A phenylalanine on one of the target's helices sat at the heart of this site, with three leucines and a tyrosine from the starting binder gathered around it. The target was a NIPSNAP family protein from Streptomyces, and the design a 65-residue minibinder. All structures and outcomes here were computed, not measured.

Target sequence: MAPFTDGLIASGGFLRDLAGALEEWLRRWRAEYLPGAVGRGMTEERLWHAWTGPDTVTVRILWSLPDSGAFFAARAAAGADPRVAAFWAYTDEIALDRDRHVLEPVARVHEEVAT

Starting binder: MRRRRDRDIRLRARVTRDENGRLVLKASYSLGDGKIHELTLEVFNYDEAYAYIYLLRRYIEEQLS

Here is the predicted structure of the unmutated complex.
């Protein structure tokens, strides 16, 4: 466990859940995209989905990286990898939109203690 | 003061559109190692590009401190 400065990236997409598109997307995410992302130094901290309309699912992914240099290196490596481009082309066929944000943690005002 | 101007000179960045209309951030910078580092990234919008420029500036300053 090395000390490092956390860089957080949230990325997300709005998927139309037609005929199980979310289940198939998650399968391909884990099989086709995630191993490459781990190899580029990214850690998938969390993945969520939520219904945000009658036939719309929003997927959010929280990534961490050791520092901002690692983030830029991972983005450059991803840009050079045709498998990454292919996965996002697939995603764009079924997604209504995609976004991406670099995040920095905000200290909590209060911390609850479990009883 | 002079140190601040030197840091500003160490980063050049521009946002442009490619032939398909996609936004691309192109940056070159120095980390004081005698090399010019270059970075090219597709971005979704100007806000993302500006966030990356800010992050780059902070990274450069951390490496030089």
């Amino acid at each position: 466990m090395a000390p490092f400065t956390d860089g957080l990236i949230a990325s997300g997409g709005f998927l139309r859940d037609l005929a199980g598109a979310l289940e198939e997307w998650l399968r391909r995410w884990r099989a086709e995209y995630l191993p490459g992302a781990v190899g580029r130094g990214m850690t998938e901290e969390r993945l969520w989905h939520a219904w945000t309309g009658p036939d719309t699912v929003t997927v959010r992914i929280l990534w961490s990286l050791p520092d901002s240099g690692a983030f830029f290196a991972a983005r450059a490596a991803a840009g050079a990898d045709p498998r990454v481009a292919a996965f996002w082309a697939y995603t764009d066929e079924i997604a209504l939109d995609r976004d991406r944000h670099v995040l920095e943690p905000v200290a909590r005002v209060h911390e609850e203690v479990a009883t | 003061m002079r140190r601040r101007r030197d840091r500003d000179i160490r980063l050049r960045a521009r946002v442009t559109r490619d032939e398909n209309g996609r936004l691309v951030l192109k940056a070159s910078y120095s980390l004081g190692d005698g090399k010019i580092h270059e970075l090219t990234l597709e971005v979704f919008n100007y806000d993302e590009a500006y966030a990356y420029i800010y992050l780059l500036r902070r990274y450069i300053e951390e490496q030089l401190s």

Each variant changed the baseline, the best binder so far, and its changes were carried forward only if it became the new baseline.

Changing tyrosine 59 to glutamine had a negative predicted effect. On the binder's second helix, the tyrosine had rested against target Gly69. Glutamine only grazed that patch, probably covering it less well than the ring.

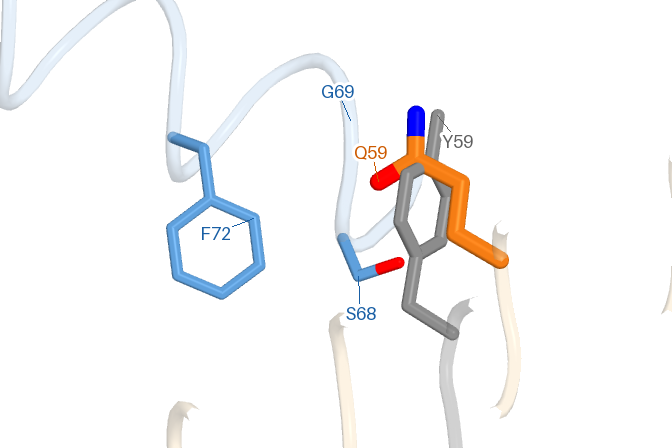
Tyrosine 59 (gray) to glutamine (orange), with target Ser68, Gly69 and Phe72 in blue. In every panel, a dashed line is a polar contact in that particular model; only those that persist from model to model count as bonds in the text.

Phenylalanine 44 to tryptophan came out ahead in the prediction and became the baseline. This loop position kept its contacts with target Arg98, Asp99 and Arg100 and added Trp88. The larger ring's reach plausibly explained the gain, though contacts elsewhere also changed.

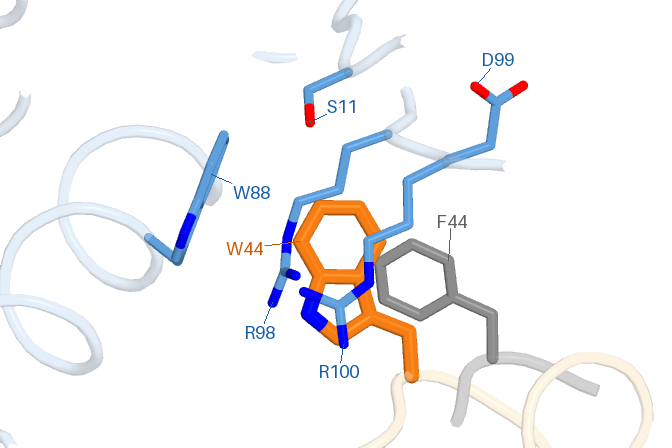
Phenylalanine 44 to tryptophan, beside target Trp88, Arg98, Asp99 and Arg100.

Together, alanine 51 to arginine, leucine 55 to phenylalanine and glutamine 63 to glutamate left computed binding about level. On the helix, Arg51 reached target His101, Phe55 spread from target Val102 onto neighbors including Phe71 and Phe72, and position 63 stayed unengaged. Extra contact brought no evident benefit.

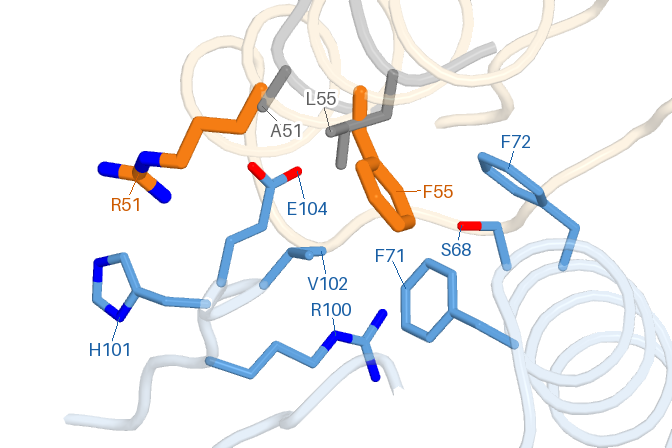
Leucine 55 to phenylalanine and alanine 51 to arginine, with target Phe71, Phe72, His101 and Val102.

Leucine 55 to phenylalanine alone was predicted to be tolerated, and the baseline stood. The ring kept target Val102 and added Glu104, without settling against the target's helical phenylalanines.

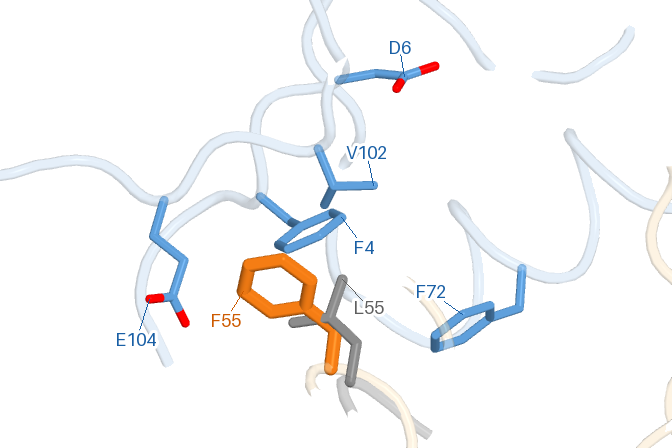
Leucine 55 to phenylalanine, near target Phe72, Val102 and Glu104.

With leucine 39 to phenylalanine, computed binding went down. Leucine, on the binder's third strand, had touched target Phe72, whereas the ring found no lasting partner. Shape seemed to matter as well as hydrophobicity.

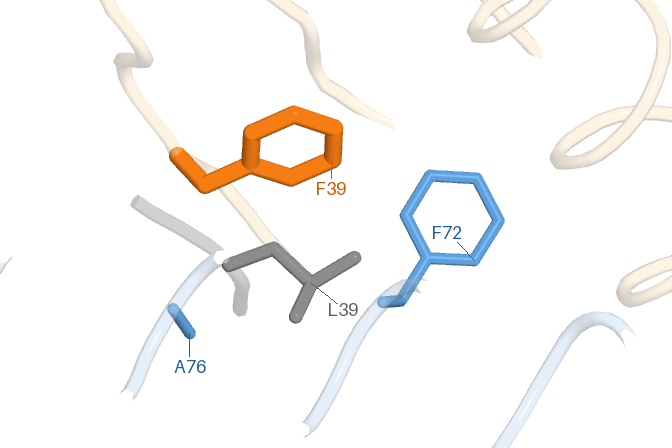
Leucine 39 to phenylalanine, with target Phe72 and Ala76.

A variant combining leucine 39 to methionine, leucine 55 to arginine and leucine 56 to alanine came out behind in the prediction. Positions 39 and 56 still touched target Phe72, and Arg55 formed salt bridges with target Asp6 and Glu104. These may not have repaid the cost of shrinking one hydrophobic side chain and placing a charge against aromatic rings.

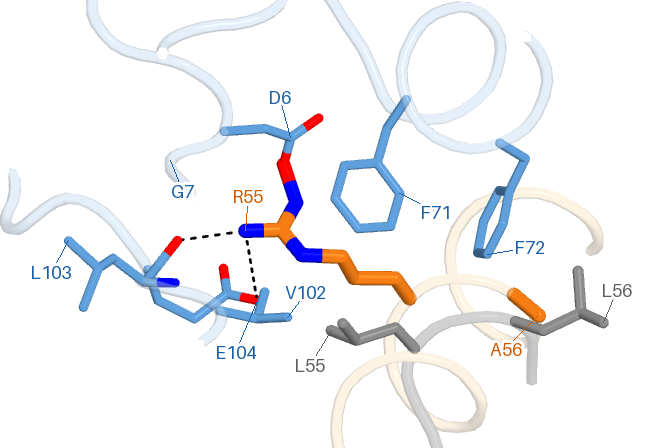
Leucine 55 to arginine and leucine 56 to alanine, with target Asp6, Phe71, Phe72 and Glu104.

Leucine 41 to glutamine had a neutral predicted effect and was not kept. This strand position held on to target Arg75 but lost Phe72 and Ala76. The binder shifted, and new polar contacts, including a salt bridge from its Glu48 to target Arg75, may have compensated.

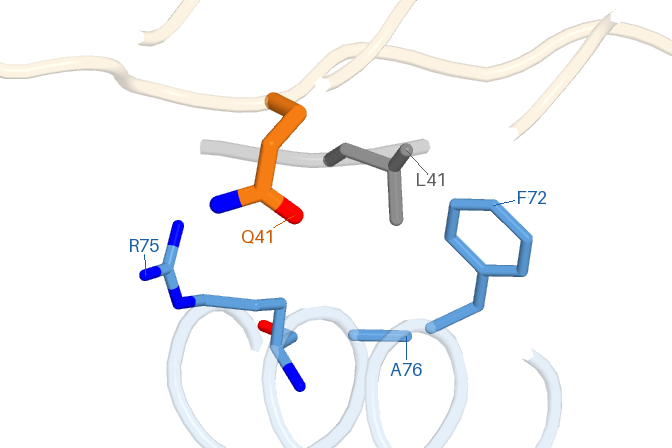
Leucine 41 to glutamine, beside target Phe72, Arg75 and Ala76.

Pairing alanine 51 to arginine with tyrosine 59 to lysine was predicted to be severely damaging. Arg51 gained contact with target Val102, but Lys59 gave up the tyrosine's seat on target Ser68 and Gly69 without finding a charged partner. Binder Leu41 also lost hydrophobic contacts, which may have added to the cost.

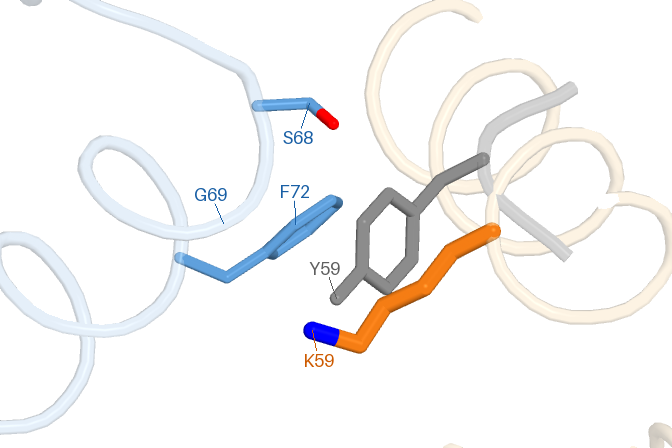
Tyrosine 59 to lysine, with target Ser68, Gly69 and Phe72.

For threonine 40 to glutamate, the predicted effect was negative. The strand threonine had only brushed target Ala76, and glutamate made no stable contact. The binder shifted, but the local contacts offered no clear explanation.

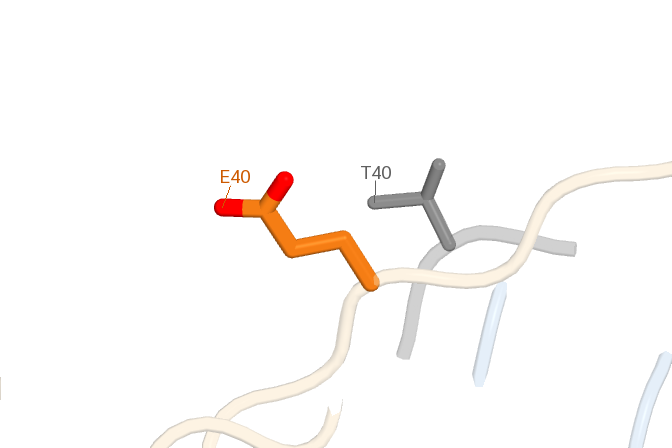
Threonine 40 to glutamate, with no target residue close enough to draw.

Glutamate 42 to aspartate, tyrosine 52 to asparagine and leucine 55 to phenylalanine together sent computed binding up, giving a new baseline. On the strand, Asp42 lost a salt bridge to target Arg100 but kept the backbone hydrogen bond and touched target Gly79. On the helix, Asn52 largely withdrew from target Phe71, Arg75 and Val102, while Phe55 spread across target Ser68, Phe71, Phe72, Val102 and Glu104. Removing one ring may have made room for the other, although no change could be credited individually.

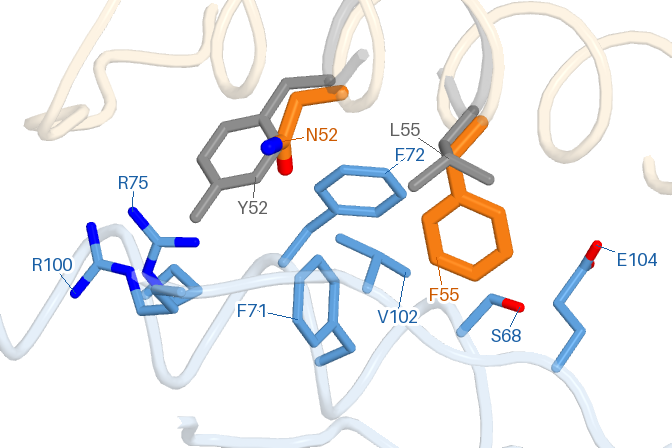
Leucine 55 to phenylalanine and tyrosine 52 to asparagine, with target Phe71, Phe72, Arg75 and Val102.

Asparagine 52 to arginine with arginine 58 to leucine came out far behind in the prediction. The binder could not be placed reliably, so its new contacts were unknown. Plausible causes were the removal of Arg58's salt bridge to target Glu104 and a new positive charge near target Arg75.

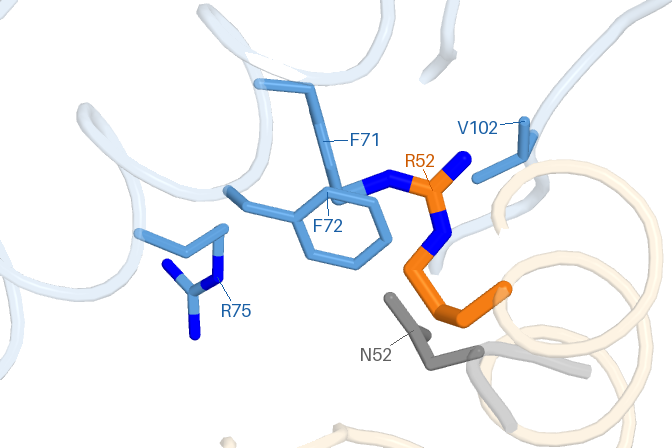
Asparagine 52 to arginine, near target Phe71, Phe72, Arg75 and Val102.

Combining leucine 41 to glutamate, aspartate 42 to tryptophan and phenylalanine 55 to serine had a strongly negative predicted effect. No trustworthy complex emerged. Leu41 and Phe55 had both covered target Phe72, and polar replacements probably suited that surface poorly.

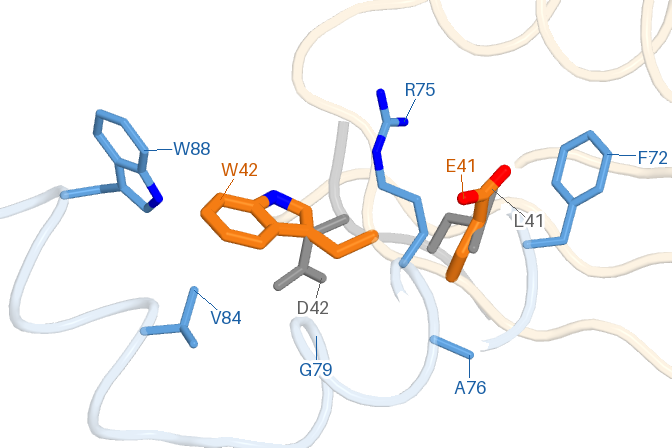
Aspartate 42 to tryptophan and leucine 41 to glutamate, with target Phe72, Arg75, Gly79 and Trp88.

With tryptophan 44 to phenylalanine and phenylalanine 55 to leucine, computed binding went down sharply. Both restored starting residues: position 44 lost target Trp88, and position 55 lost target Ser68, Phe71 and Glu104. The smaller side chains apparently left both patches underfilled.

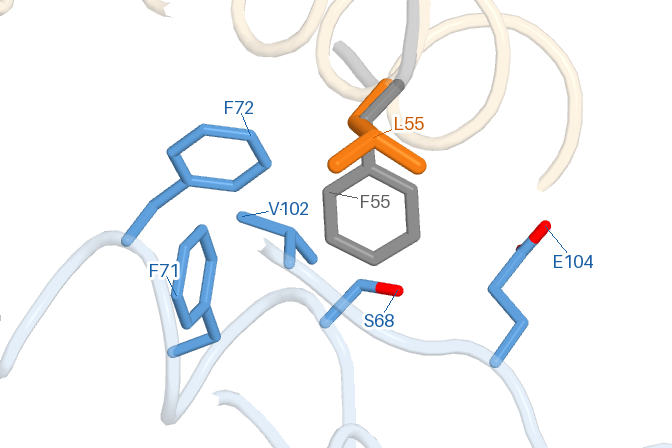
Phenylalanine 55 to leucine, with target Ser68, Phe71, Phe72, Val102 and Glu104.

Methionine 1 to arginine plus tyrosine 59 to lysine was predicted to be advantageous, and both entered the baseline. Position 1 made no lasting contact in either form. Where tyrosine had lain on target Ser68, Gly69 and Phe72, lysine kept Ser68, reached Phe4 and formed salt bridges with Asp6 and Glu104. Binder Leu31 and Leu56 also met target Phe4. Lysine seemed the likelier contributor, having found acidic partners it lacked earlier, but it was not tested alone.

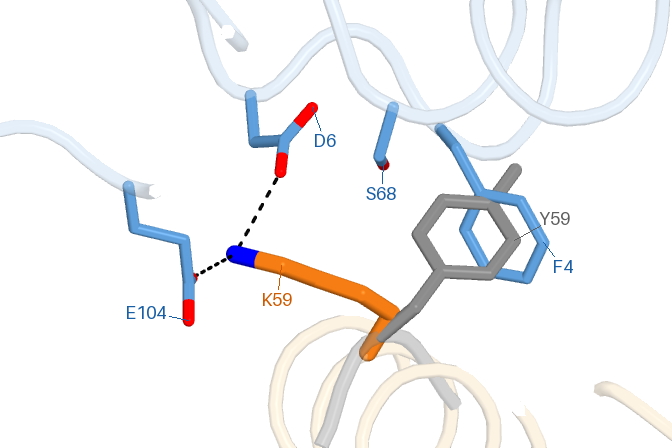
Tyrosine 59 to lysine, with the old binder overlaid on the new pose beside target Phe4, Asp6, Ser68 and Glu104.

Glutamine 63 to glutamate fell far behind in the prediction. Glutamine's light touch on target Pro3 and Phe4 vanished, and binder Leu31 and Leu56 lost Phe4 too. The added negative charge may have repelled this target loop, which carries Asp6. That would fit its earlier tolerance in a combination tried before the loop was engaged.

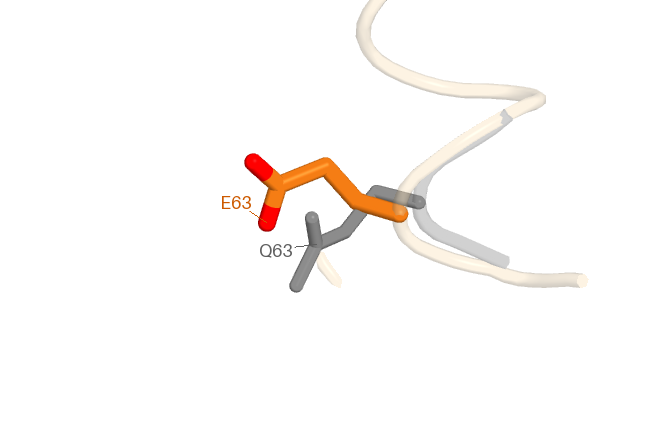
Glutamine 63 to glutamate, with the old binder overlaid on the new pose and no target residue near enough to draw.

Threonine 40 to asparagine together with glutamate 48 to asparagine was predicted to be highly damaging. The binder's placement became uncertain. Glu48, on the helix, had bridged target Arg75 and Arg100, so losing its charge was a likely cause, though position 40 had also proved sensitive.

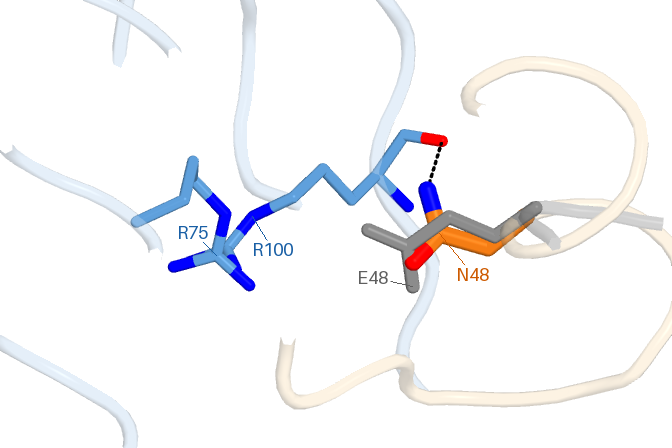
Glutamate 48 to asparagine, with target Arg75 and Arg100.

Tyrosine 29 to phenylalanine made little difference to computed binding and was not retained. This second-strand position lost its contact with target Phe4, suggesting that this particular contact contributed little.

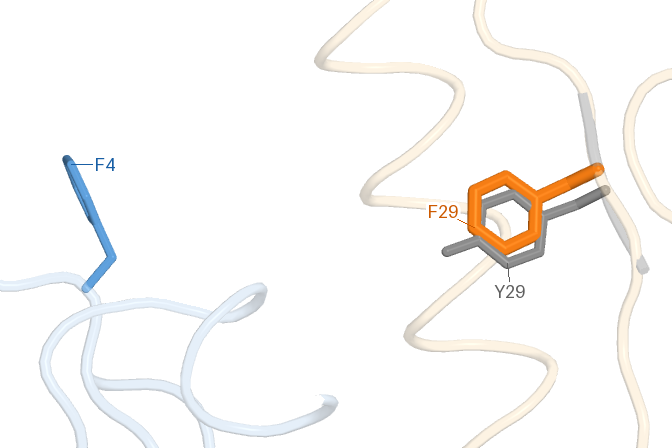
Tyrosine 29 to phenylalanine, near target Phe4.

For leucine 41 to arginine with leucine 56 to tyrosine, the predicted effect was large and negative. The variant had no dependable bound arrangement. Both leucines had touched target Phe72, and arginine may have been repelled by target Arg75 while tyrosine crowded the hydrophobic patch.

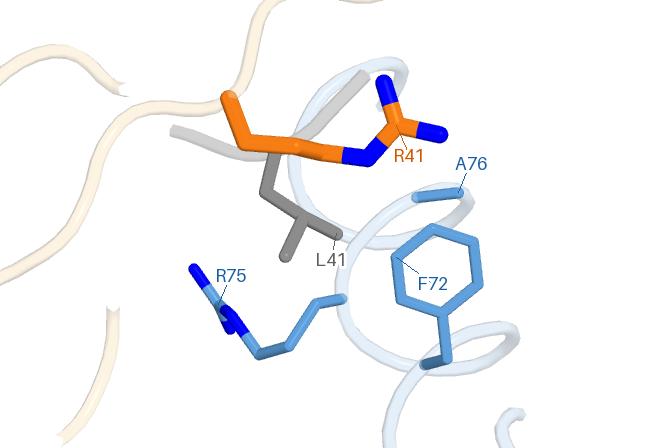
Leucine 41 to arginine, beside target Phe72, Arg75 and Ala76.

Alanine 51 to arginine had a positive predicted effect and was kept. Alanine had made no stable contact, whereas arginine formed a salt bridge with target Asp99, hydrogen-bonded to the backbone of target Arg100 and lay against target His101. Those polar bonds, absent when it appeared in earlier combinations, probably explained the gain.

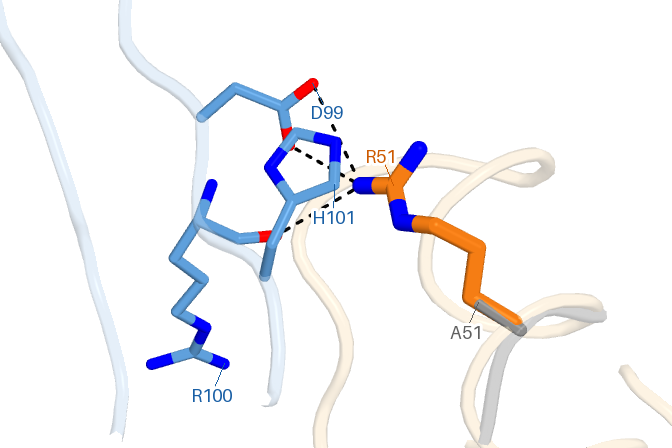
Alanine 51 to arginine, with target Asp99, Arg100 and His101.

That variant was the best overall, far ahead of the start in the prediction and with a confidently modelled interface.

Final binder: RRRRRDRDIRLRARVTRDENGRLVLKASYSLGDGKIHELTLDVWNYDEAYRNIYFLRRKIEEQLS

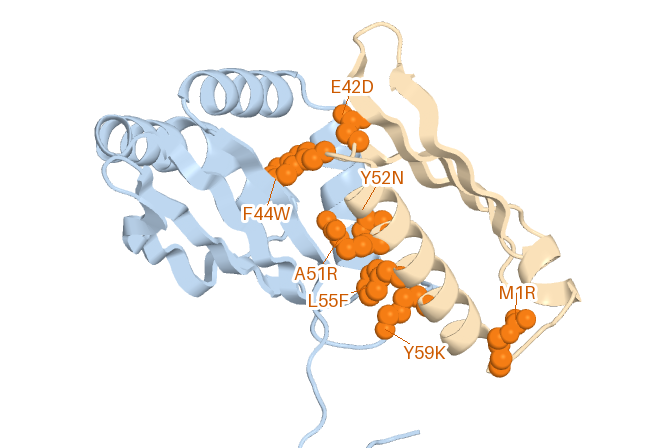
The final complex, with the target pale blue, the binder pale orange and side chains that differ from the start as orange spheres.

The predictions favored large aromatic side chains at two binder positions: tryptophan at 44, reaching target Trp88, and phenylalanine at 55, covering target Phe71, Phe72 and Val102 when accompanied by Asp42 and the small Asn52. Leucines at 39 and 56 completed the packing around target Phe72. Complementary charges bordered this core, with binder Glu48 facing target Arg75 and Arg100, binder Arg51 facing target Asp99, and binder Arg58 and Lys59 facing the acidic patch of target Glu104 and Asp6.

They disfavored phenylalanine at 39, glutamate at 40, glutamine at 59 and, once the target's Phe4 loop was engaged, glutamate at 63. Combinations that shrank the aromatic anchors, removed the salt bridges at 48 or 58, or put a charge at 41 also fared badly. Context mattered throughout: Arg51, Phe55 and Lys59 each appeared in discarded variants before the predictions favored them among different neighbors.